# Designing a minibinder against a TIGR04076 family protein

The target is a TIGR04076 family protein.

Target sequence: MTETPDGDMDIYDLRVTVDRIEGRSVCGMAVGDHFELTDSAHLKLPDGQHFCVYALASVLPFLAAKQRDLAAGDWLAQDSHFACPDPEERLVMKVERTCRRRMNSADLT

Starting binder sequence: SRRERAEEAFREYFDIQMRLMKDYHQGEAGVTEETFFRDSVANPRRFMSEMRSLGYSLLETLQIMVRMMRMMQ

Co-folded model of the target and the binder:
Amino acid sequence: MTETPDGDMDIYDLRVTVDRIEGRSVCGMAVGDHFELTDSAHLKLPDGQHFCVYALASVLPFLAAKQRDLAAGDWLAQDSHFACPDPEERLVMKVERTCRRRMNSADLT
Amino acid sequence: SRRERAEEAFREYFDIQMRLMKDYHQGEAGVTEETFFRDSVANPRRFMSEMRSLGYSLLETLQIMVRMMRMMQ
């Protein structure tokens, strides 16, 4: 954690994108489908788009770790790949850090 | 309790996945794209199956995951 003594910290926005599907899509997902996590906790989808809840569930627990301001050599600072648990889809998502924002820890929860 | 078992299952799932990603990104010996993908499907599938066996719906599972994420921060 790179939080300053007064609680200020840099938090990254994230983009989660379906990177590949190696099986049959059974959840209506396509390569390129995405959502963004902005301002710490705001989940944003393109208008009229869906994102499979199973795919979301497989990435959701790890997003907070990737939002942090990490040392340049930290492996978490690299783009990460996650697999959806549906064996028929073999769907892989990429999580990218996008915009860096200065926020106070008192405003995060 | 049922809740304690669910929390333990989530912690195992989280720790395994963090290890899988770390080993893959660091080029750990014996780790290939194929093994990483295989294990990254199997891990969350096992977790979801355990939660279903404990009687949790998908939405209840997500609620537990969010609660655990907050506790671990």
């Amino acid at each position: 954690m790179t939080e300053t003594p007064d609680g200020d910290m840099d938090i990254y926005d994230l983009r989660v994108t379906v990177d590949r599907i190696e099986g049959r899509s059974v959840c209506g997902m396509a390569v390129g489908d995405h959502f963004e996590l902005t301002d710490s906790a705001h989940l944003k989808l393109p208008d009229g788009q869906h994102f499979c809840v199973y795919a979301l569930a497989s990435v959701l627990p790890f997003l907070a770790a990737k939002q942090r301001d990490l040392a340049a050599g930290d492996w978490l600072a690299q783009d990460s790949h996650f697999a959806c648990p549906d064996p028929e889809e073999r769907l892989v998502m990429k999580v990218e850090r996008t915009c860096r924002r200065r926020m106070n820890s008192a405003d995060l929860t | 309790s049922r809740r304690e078992r669910a929390e333990e299952a989530f912690r195992e799932y989280f720790d395994i996945q963090m290890r899988l990603m770390k080993d893959y990104h660091q080029g750990e010996a014996g780790v290939t794209e194929e093994t990483f993908f295989r294990d990254s499907v199997a891990n969350p599938r096992r977790f979801m199956s355990e939660m279903r066996s404990l009687g949790y719906s998908l939405l209840e599972t997500l609620q537990i995951m969010v609660r655990m994420m907050r506790m671990m921060q």

All structures and binding outcomes here are computed predictions, and none was measured in an experiment.

## Trial 1: Tyr13Gly

Tyr13, in the binder's first helix, rests against target Phe62 and hydrogen-bonds to the backbone of target Ser58. Replacing it with glycine is predicted to be severely damaging, so the starting design stays.

The variant cannot be placed on the target with confidence. Glycine removes the whole side chain and is a poor helix former, so both the contact and the helix may suffer.

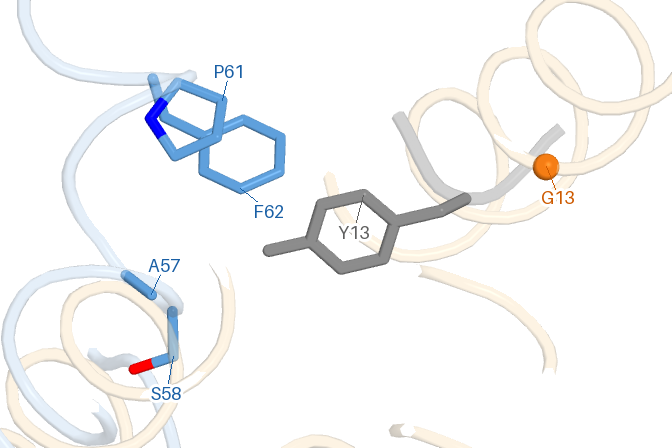
Tyr13Gly laid onto the starting pose, with the old side chain in gray, the new residue in orange and target Ala57, Ser58, Pro61 and Phe62 in blue. Dashes in these pictures mark polar contacts in a single prediction; the text counts only contacts that most of the models share.

## Trial 2: Val41Arg

Val41, in the binder's second helix, only grazes target Ala83, Cys84, Pro85 and Pro87. With arginine there, the modelled interface improves, and this becomes the best design so far.

Arg41 lies against target Ala83 and Arg90. Its longer reach probably outweighs the nearness of two positive charges. Binder Tyr13 loses its hydrogen bond, which suggests that bond is dispensable.

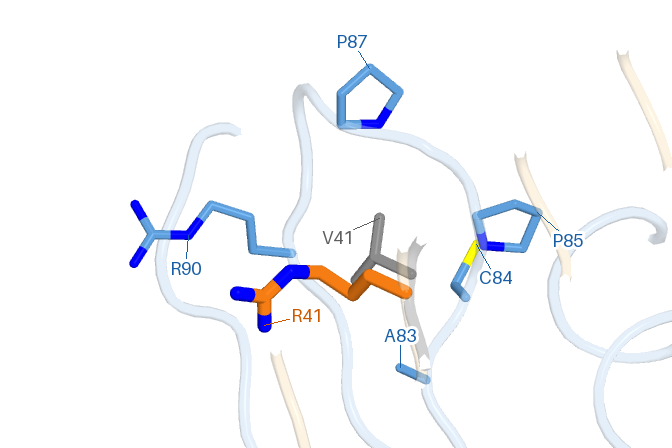
Val41Arg beside target Ala83, Pro85, Pro87 and Arg90.

## Trial 3: Phe14Val and Phe37Trp

Phe14, in the first helix, covers target Pro61 and Phe62, while Phe37, in the second, meets target Arg20, His81 and Val92. The calculation disfavors the pair, and neither is kept.

No reliable binding arrangement emerges. Valine may be too small or tryptophan too bulky, but their effects cannot be separated.

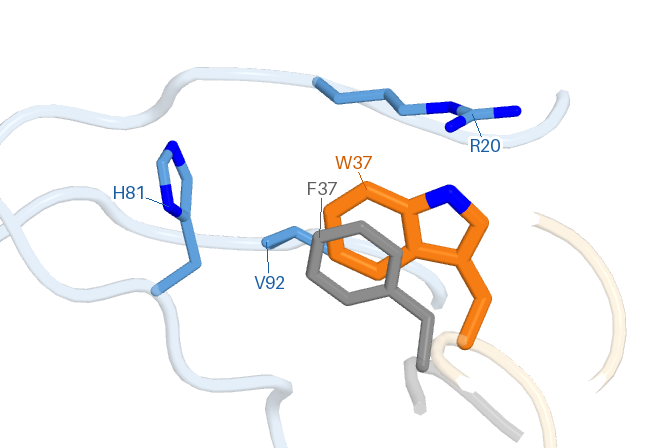
Phe37Trp with target Arg20, His81 and Val92.

## Trial 4: Phe37Met and Met65Gln

Phe37 still sits on the target's strands at Arg20, His81 and Val92, and Met65, in the third helix, touches target Ala57 and Pro61. Together the substitutions are predicted to be advantageous, and both are carried forward.

Met37 keeps the Val92 contact. Gln65 stays against Pro61 and hydrogen-bonds to the Ala57 backbone, plausibly using its amide where methionine offered mainly nonpolar contact. Elsewhere, binder His25 gains a hydrogen bond to target Ser80, and binder Gln26 reaches target Trp75. Either substitution could account for the gain.

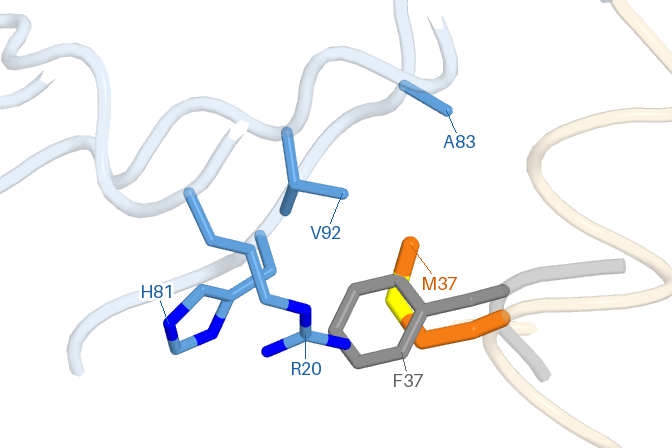
Phe37Met near target Arg20, His81, Ala83 and Val92.

## Trial 5: Lys22Ser

Binder Lys22, in the first helix, leans on target Trp75. The modelled interface deteriorates with serine, so lysine stays.

Ser22 still touches the ring, but binder His25 loses its bond to target Ser80. Lysine's long chain probably covers tryptophan better and may steady this end of the helix.

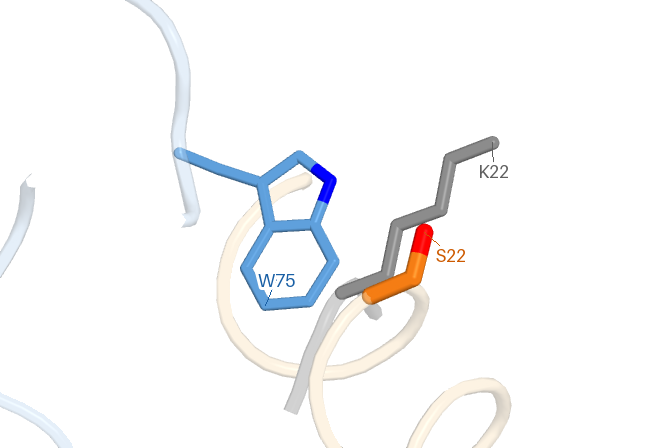
Lys22Ser next to target Trp75.

## Trial 6: Glu33Gln and Arg41Trp

In the second helix, Glu33 forms a salt bridge with target Arg20. Arg41 now forms one with target Glu22 and also contacts target Ala83 and Arg90. This pair is strongly disfavored by the calculation and is dropped.

Gln33 hardly reaches Arg20, Trp41 settles on target Pro87, and binder His25 again loses its hydrogen bond. Removing both salt bridges is a plausible cause, though the cost of each is unknown.

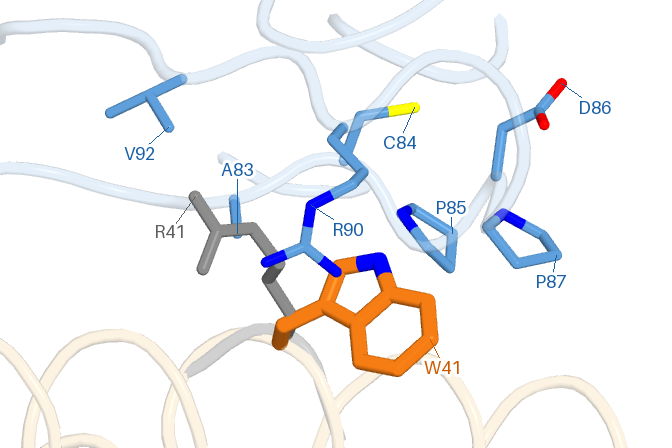
Arg41Trp among target Ala83, Pro85, Pro87 and Arg90.

## Trial 7: Met37Glu and Leu58Met

Binder Met37 contacts target Val92, and binder Leu58, in the third helix, rests on target Val53 and Tyr54. The two substitutions are predicted to be highly damaging, leaving the best design so far unchanged.

Glu37 gains a salt bridge with target Arg20 but comes close to the like charge of target Glu22. Met58 retains only Tyr54, and binder His25 loses its hydrogen bond. A new salt bridge may not repay the loss of nonpolar contact at both sites.

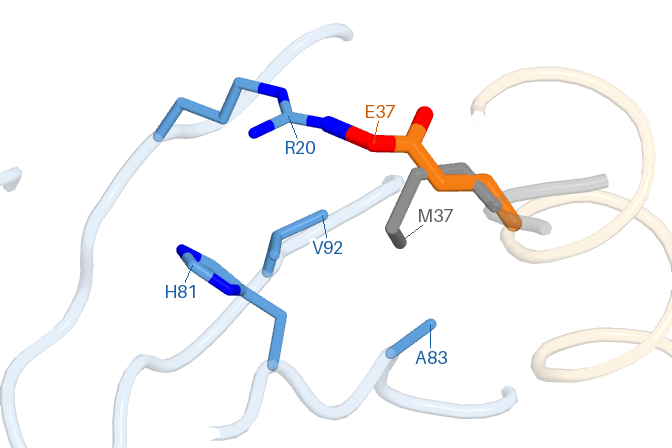
Met37Glu with target Arg20, His81, Ala83 and Val92.

## Trial 8: Pro44Asn and Met69Ile

Pro44, in the second helix, merely brushes target Ala83 and Pro85, while Met69, in the third, touches target Leu60 and Pro61. The calculation favors the pair, which joins the best design so far.

Asn44 hydrogen-bonds to target Ser58 and the Ala83 backbone and lies against Pro85. Ile69 keeps Pro61. Binder Arg41 gives up its salt bridge and moves onto target Pro85 and Pro87. The new hydrogen bonds and the removal of a proline from a helix are likely benefits, although Ile69 may also contribute.

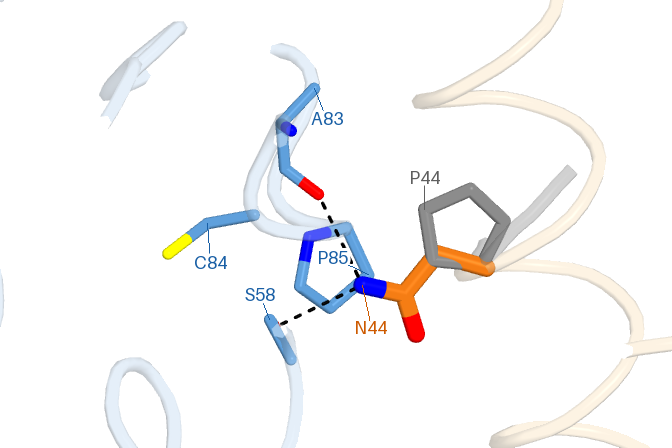
Pro44Asn beside target Ser58, Ala83, Cys84 and Pro85.

## Trial 9: Met21Val

Met21, in the first helix, lies against target Trp75 and Phe82. With valine, the modelled interface deteriorates sharply, and methionine is retained.

Val21 touches both rings, but its neighbors rearrange. Binder His25 trades target Ser80 for hydrogen bonds to target Gln78 and the Asp79 backbone, and binder Gln26 leaves Trp75. Short, branched valine probably fills this aromatic site less well than flexible methionine.

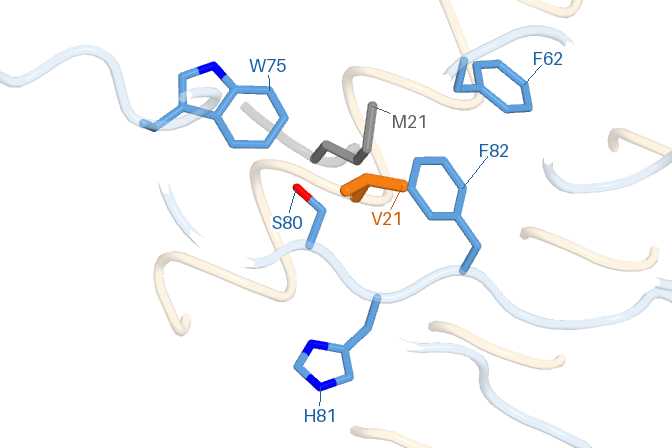
Met21Val among target Phe62, Trp75, Ser80, His81 and Phe82.

## Trial 10: Ser40Gln

Ser40, in the second helix, makes only a glancing contact with target Ala83. Glutamine is predicted to be advantageous and is adopted.

Gln40 hydrogen-bonds to the backbone of target His81 and Ala83 while lying along Phe82 and Ala83. It appears long enough to reach polar groups on this strand that serine could not.

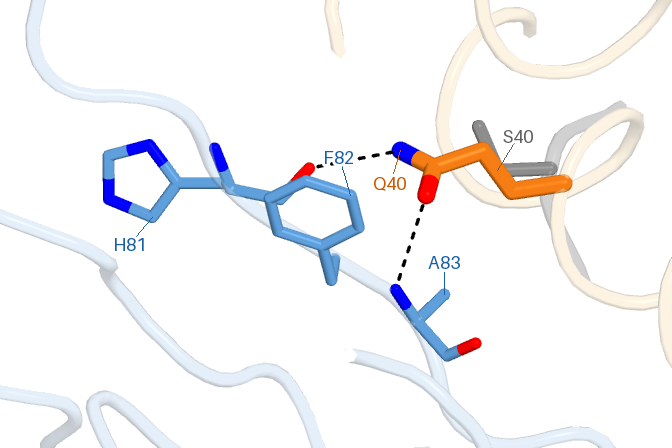
Ser40Gln alongside target His81, Phe82 and Ala83.

## Trial 11: Ile69Leu

Binder Ile69 sits against target Pro61. Its isomer leucine is disfavored by the calculation, so isoleucine remains.

Leu69 keeps that contact, while binder Asn44 loses its bond to the target Ala83 backbone. The local contacts do not explain the result, though a different branching pattern might nudge the helices.

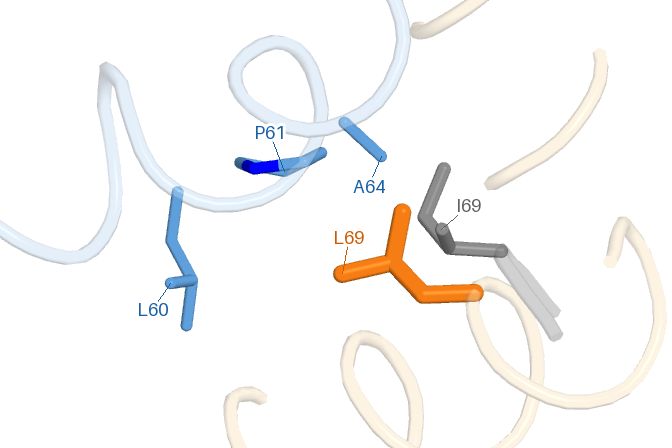
Ile69Leu near target Leu60, Pro61 and Ala64.

## Trial 12: Gln17Glu and Asn44Trp

Gln17, in the first helix, touches target Phe62 and Phe82. Asn44 hydrogen-bonds to target Ser58 and the Ala83 backbone. The modelled interface deteriorates greatly with these substitutions, and both are discarded.

Glu17 meets the same rings, now bringing a charge to a nonpolar patch. Trp44 contacts target Ala57, Ser58 and Pro85 but makes neither of asparagine's hydrogen bonds. Either change could be costly.

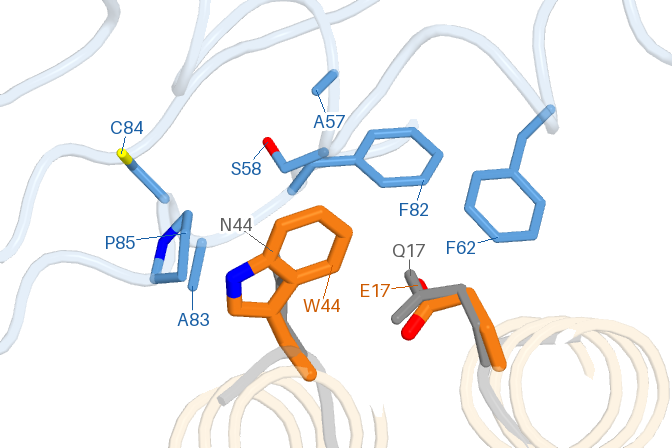
Asn44Trp and Gln17Glu with target Ser58, Phe62, Phe82, Ala83 and Pro85.

## Trial 13: Phe14Tyr and Leu58Ile

Binder Phe14 covers target Pro61 and Phe62, and binder Leu58 meets target Val53 and Tyr54. These two conservative substitutions are favored by the calculation and enter the best design so far.

Both new residues keep the same partners, so the contacts do not explain the gain. A subtly better fit at either site is possible.

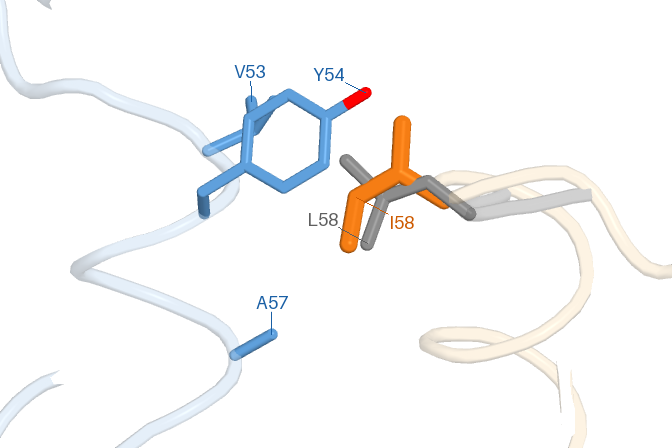
Leu58Ile against target Val53, Tyr54 and Ala57.

## Trial 14: Gln40Phe and Leu62Phe

Gln40 hydrogen-bonds to the backbone of target His81 and Ala83, and binder Leu62, in the third helix, touches target Ala57. Phenylalanine at both positions is predicted to be very damaging, and neither is kept.

Phe40 still contacts target Phe82 and Ala83 but cannot make those bonds. Binder Phe62 adds target Leu56, while binder His25 loses its Trp75 contact and its Ser80 bond. Lost hydrogen bonds, added bulk or both may be responsible.

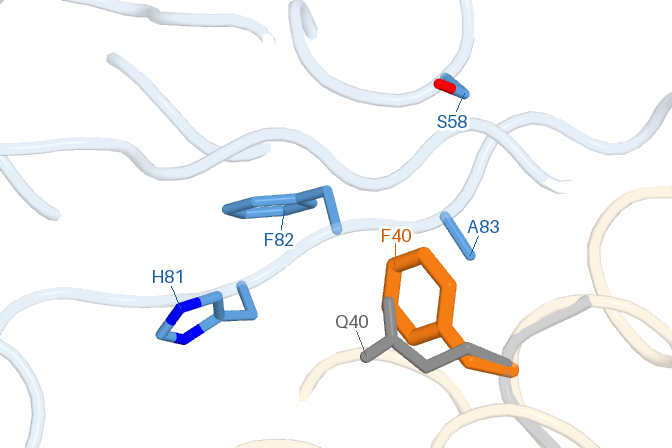
Gln40Phe near target Ser58, His81, Phe82 and Ala83.

## Trial 15: Glu33Met and Leu62Tyr

Binder Glu33 pairs with target Arg20, and binder Leu62 rests on target Ala57. The calculation strongly disfavors this combination, so the best design so far stands.

Met33 lies against target Arg20 and Val92 without a salt bridge, and Tyr62 still meets Ala57. The whole binder shifts: its Tyr14 leaves target Pro61, and its His25 moves from target Ser80 to Gln78. The missing charge or the larger ring could drive this movement.

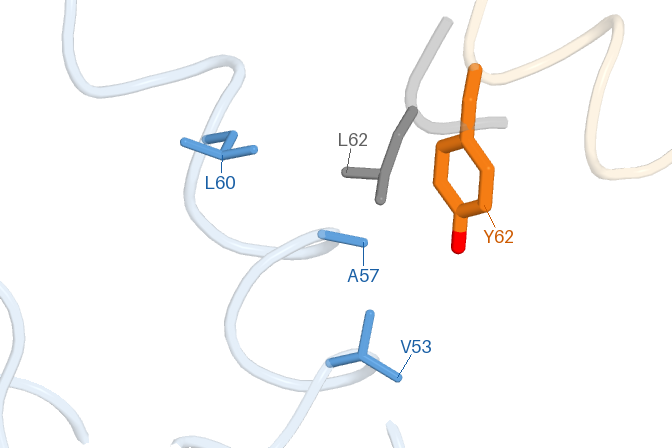
Leu62Tyr beside target Val53, Ala57 and Leu60.

## Trial 16: Leu62Met

Binder Leu62, in contact with target Ala57, is changed on its own to methionine. The substitution is predicted to be tolerated, with essentially no change, and leucine stays.

Met62 reaches target Leu56 and Leu60 as well as Ala57. The position seems to accept a flexible nonpolar chain, but extra contacts alone bring no evident benefit.

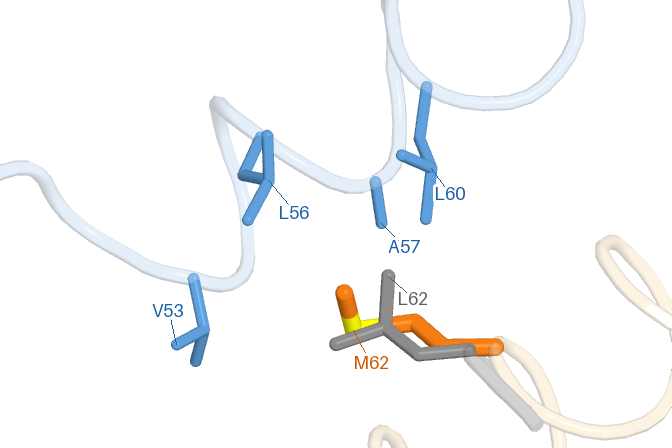
Leu62Met among target Val53, Leu56, Ala57 and Leu60.

## The resulting design and what the target wants

The best design overall comes from trial 13 and carries Phe14Tyr, Phe37Met, Ser40Gln, Val41Arg, Pro44Asn, Leu58Ile, Met65Gln and Met69Ile. It is predicted to be far better than the start, with a confidently modelled interface.

Final binder sequence: SRRERAEEAFREYYDIQMRLMKDYHQGEAGVTEETFMRDQRANNRRFMSEMRSLGYSILETLQIQVRMIRMMQ

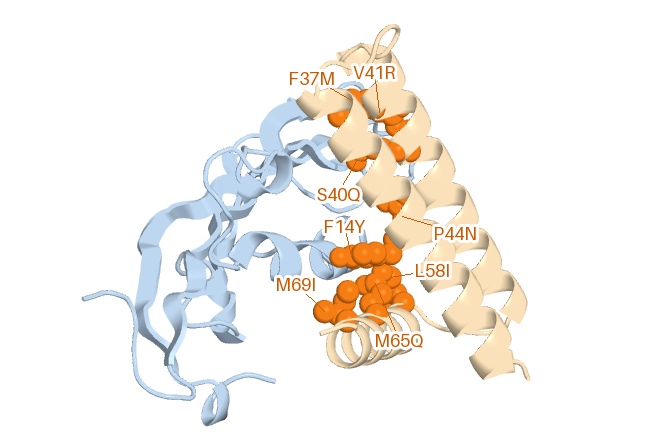
The final complex, with the target in pale blue, the binder in pale orange and the side chains that differ from the start as orange spheres.

In the binder's first helix, the predictions favor substantial side chains over target Pro61, Phe62, Trp75 and Phe82: aromatic rings at positions 13 and 14, methionine at 21 and lysine at 22. Shrinking positions 13, 21 or 22 alone is predicted to be damaging. Binder His25 bonds to target Ser80 in the best design and loses that bond in many disfavored variants.

In the second helix, they favor polar side chains that reach the target's backbone around His81 and Ala83, as Gln40 and Asn44 do, along with a long arginine at 41. The favored designs also keep Glu33 opposite target Arg20 and a nonpolar residue at 37 against target Val92.

In the third helix, they favor medium-sized nonpolar residues along the target's Val53 to Pro61 stretch: isoleucine at 58 and 69, and leucine or methionine at 62. Gln65 adds a backbone hydrogen bond.

The predictions suggest avoiding new aromatic rings at binder positions 40, 41, 44 and 62, tryptophan at 37, glutamate at 17 or 37, and loss of the charge at 33. Each of these was tried only alongside another substitution, so these warnings are less certain than those from single changes.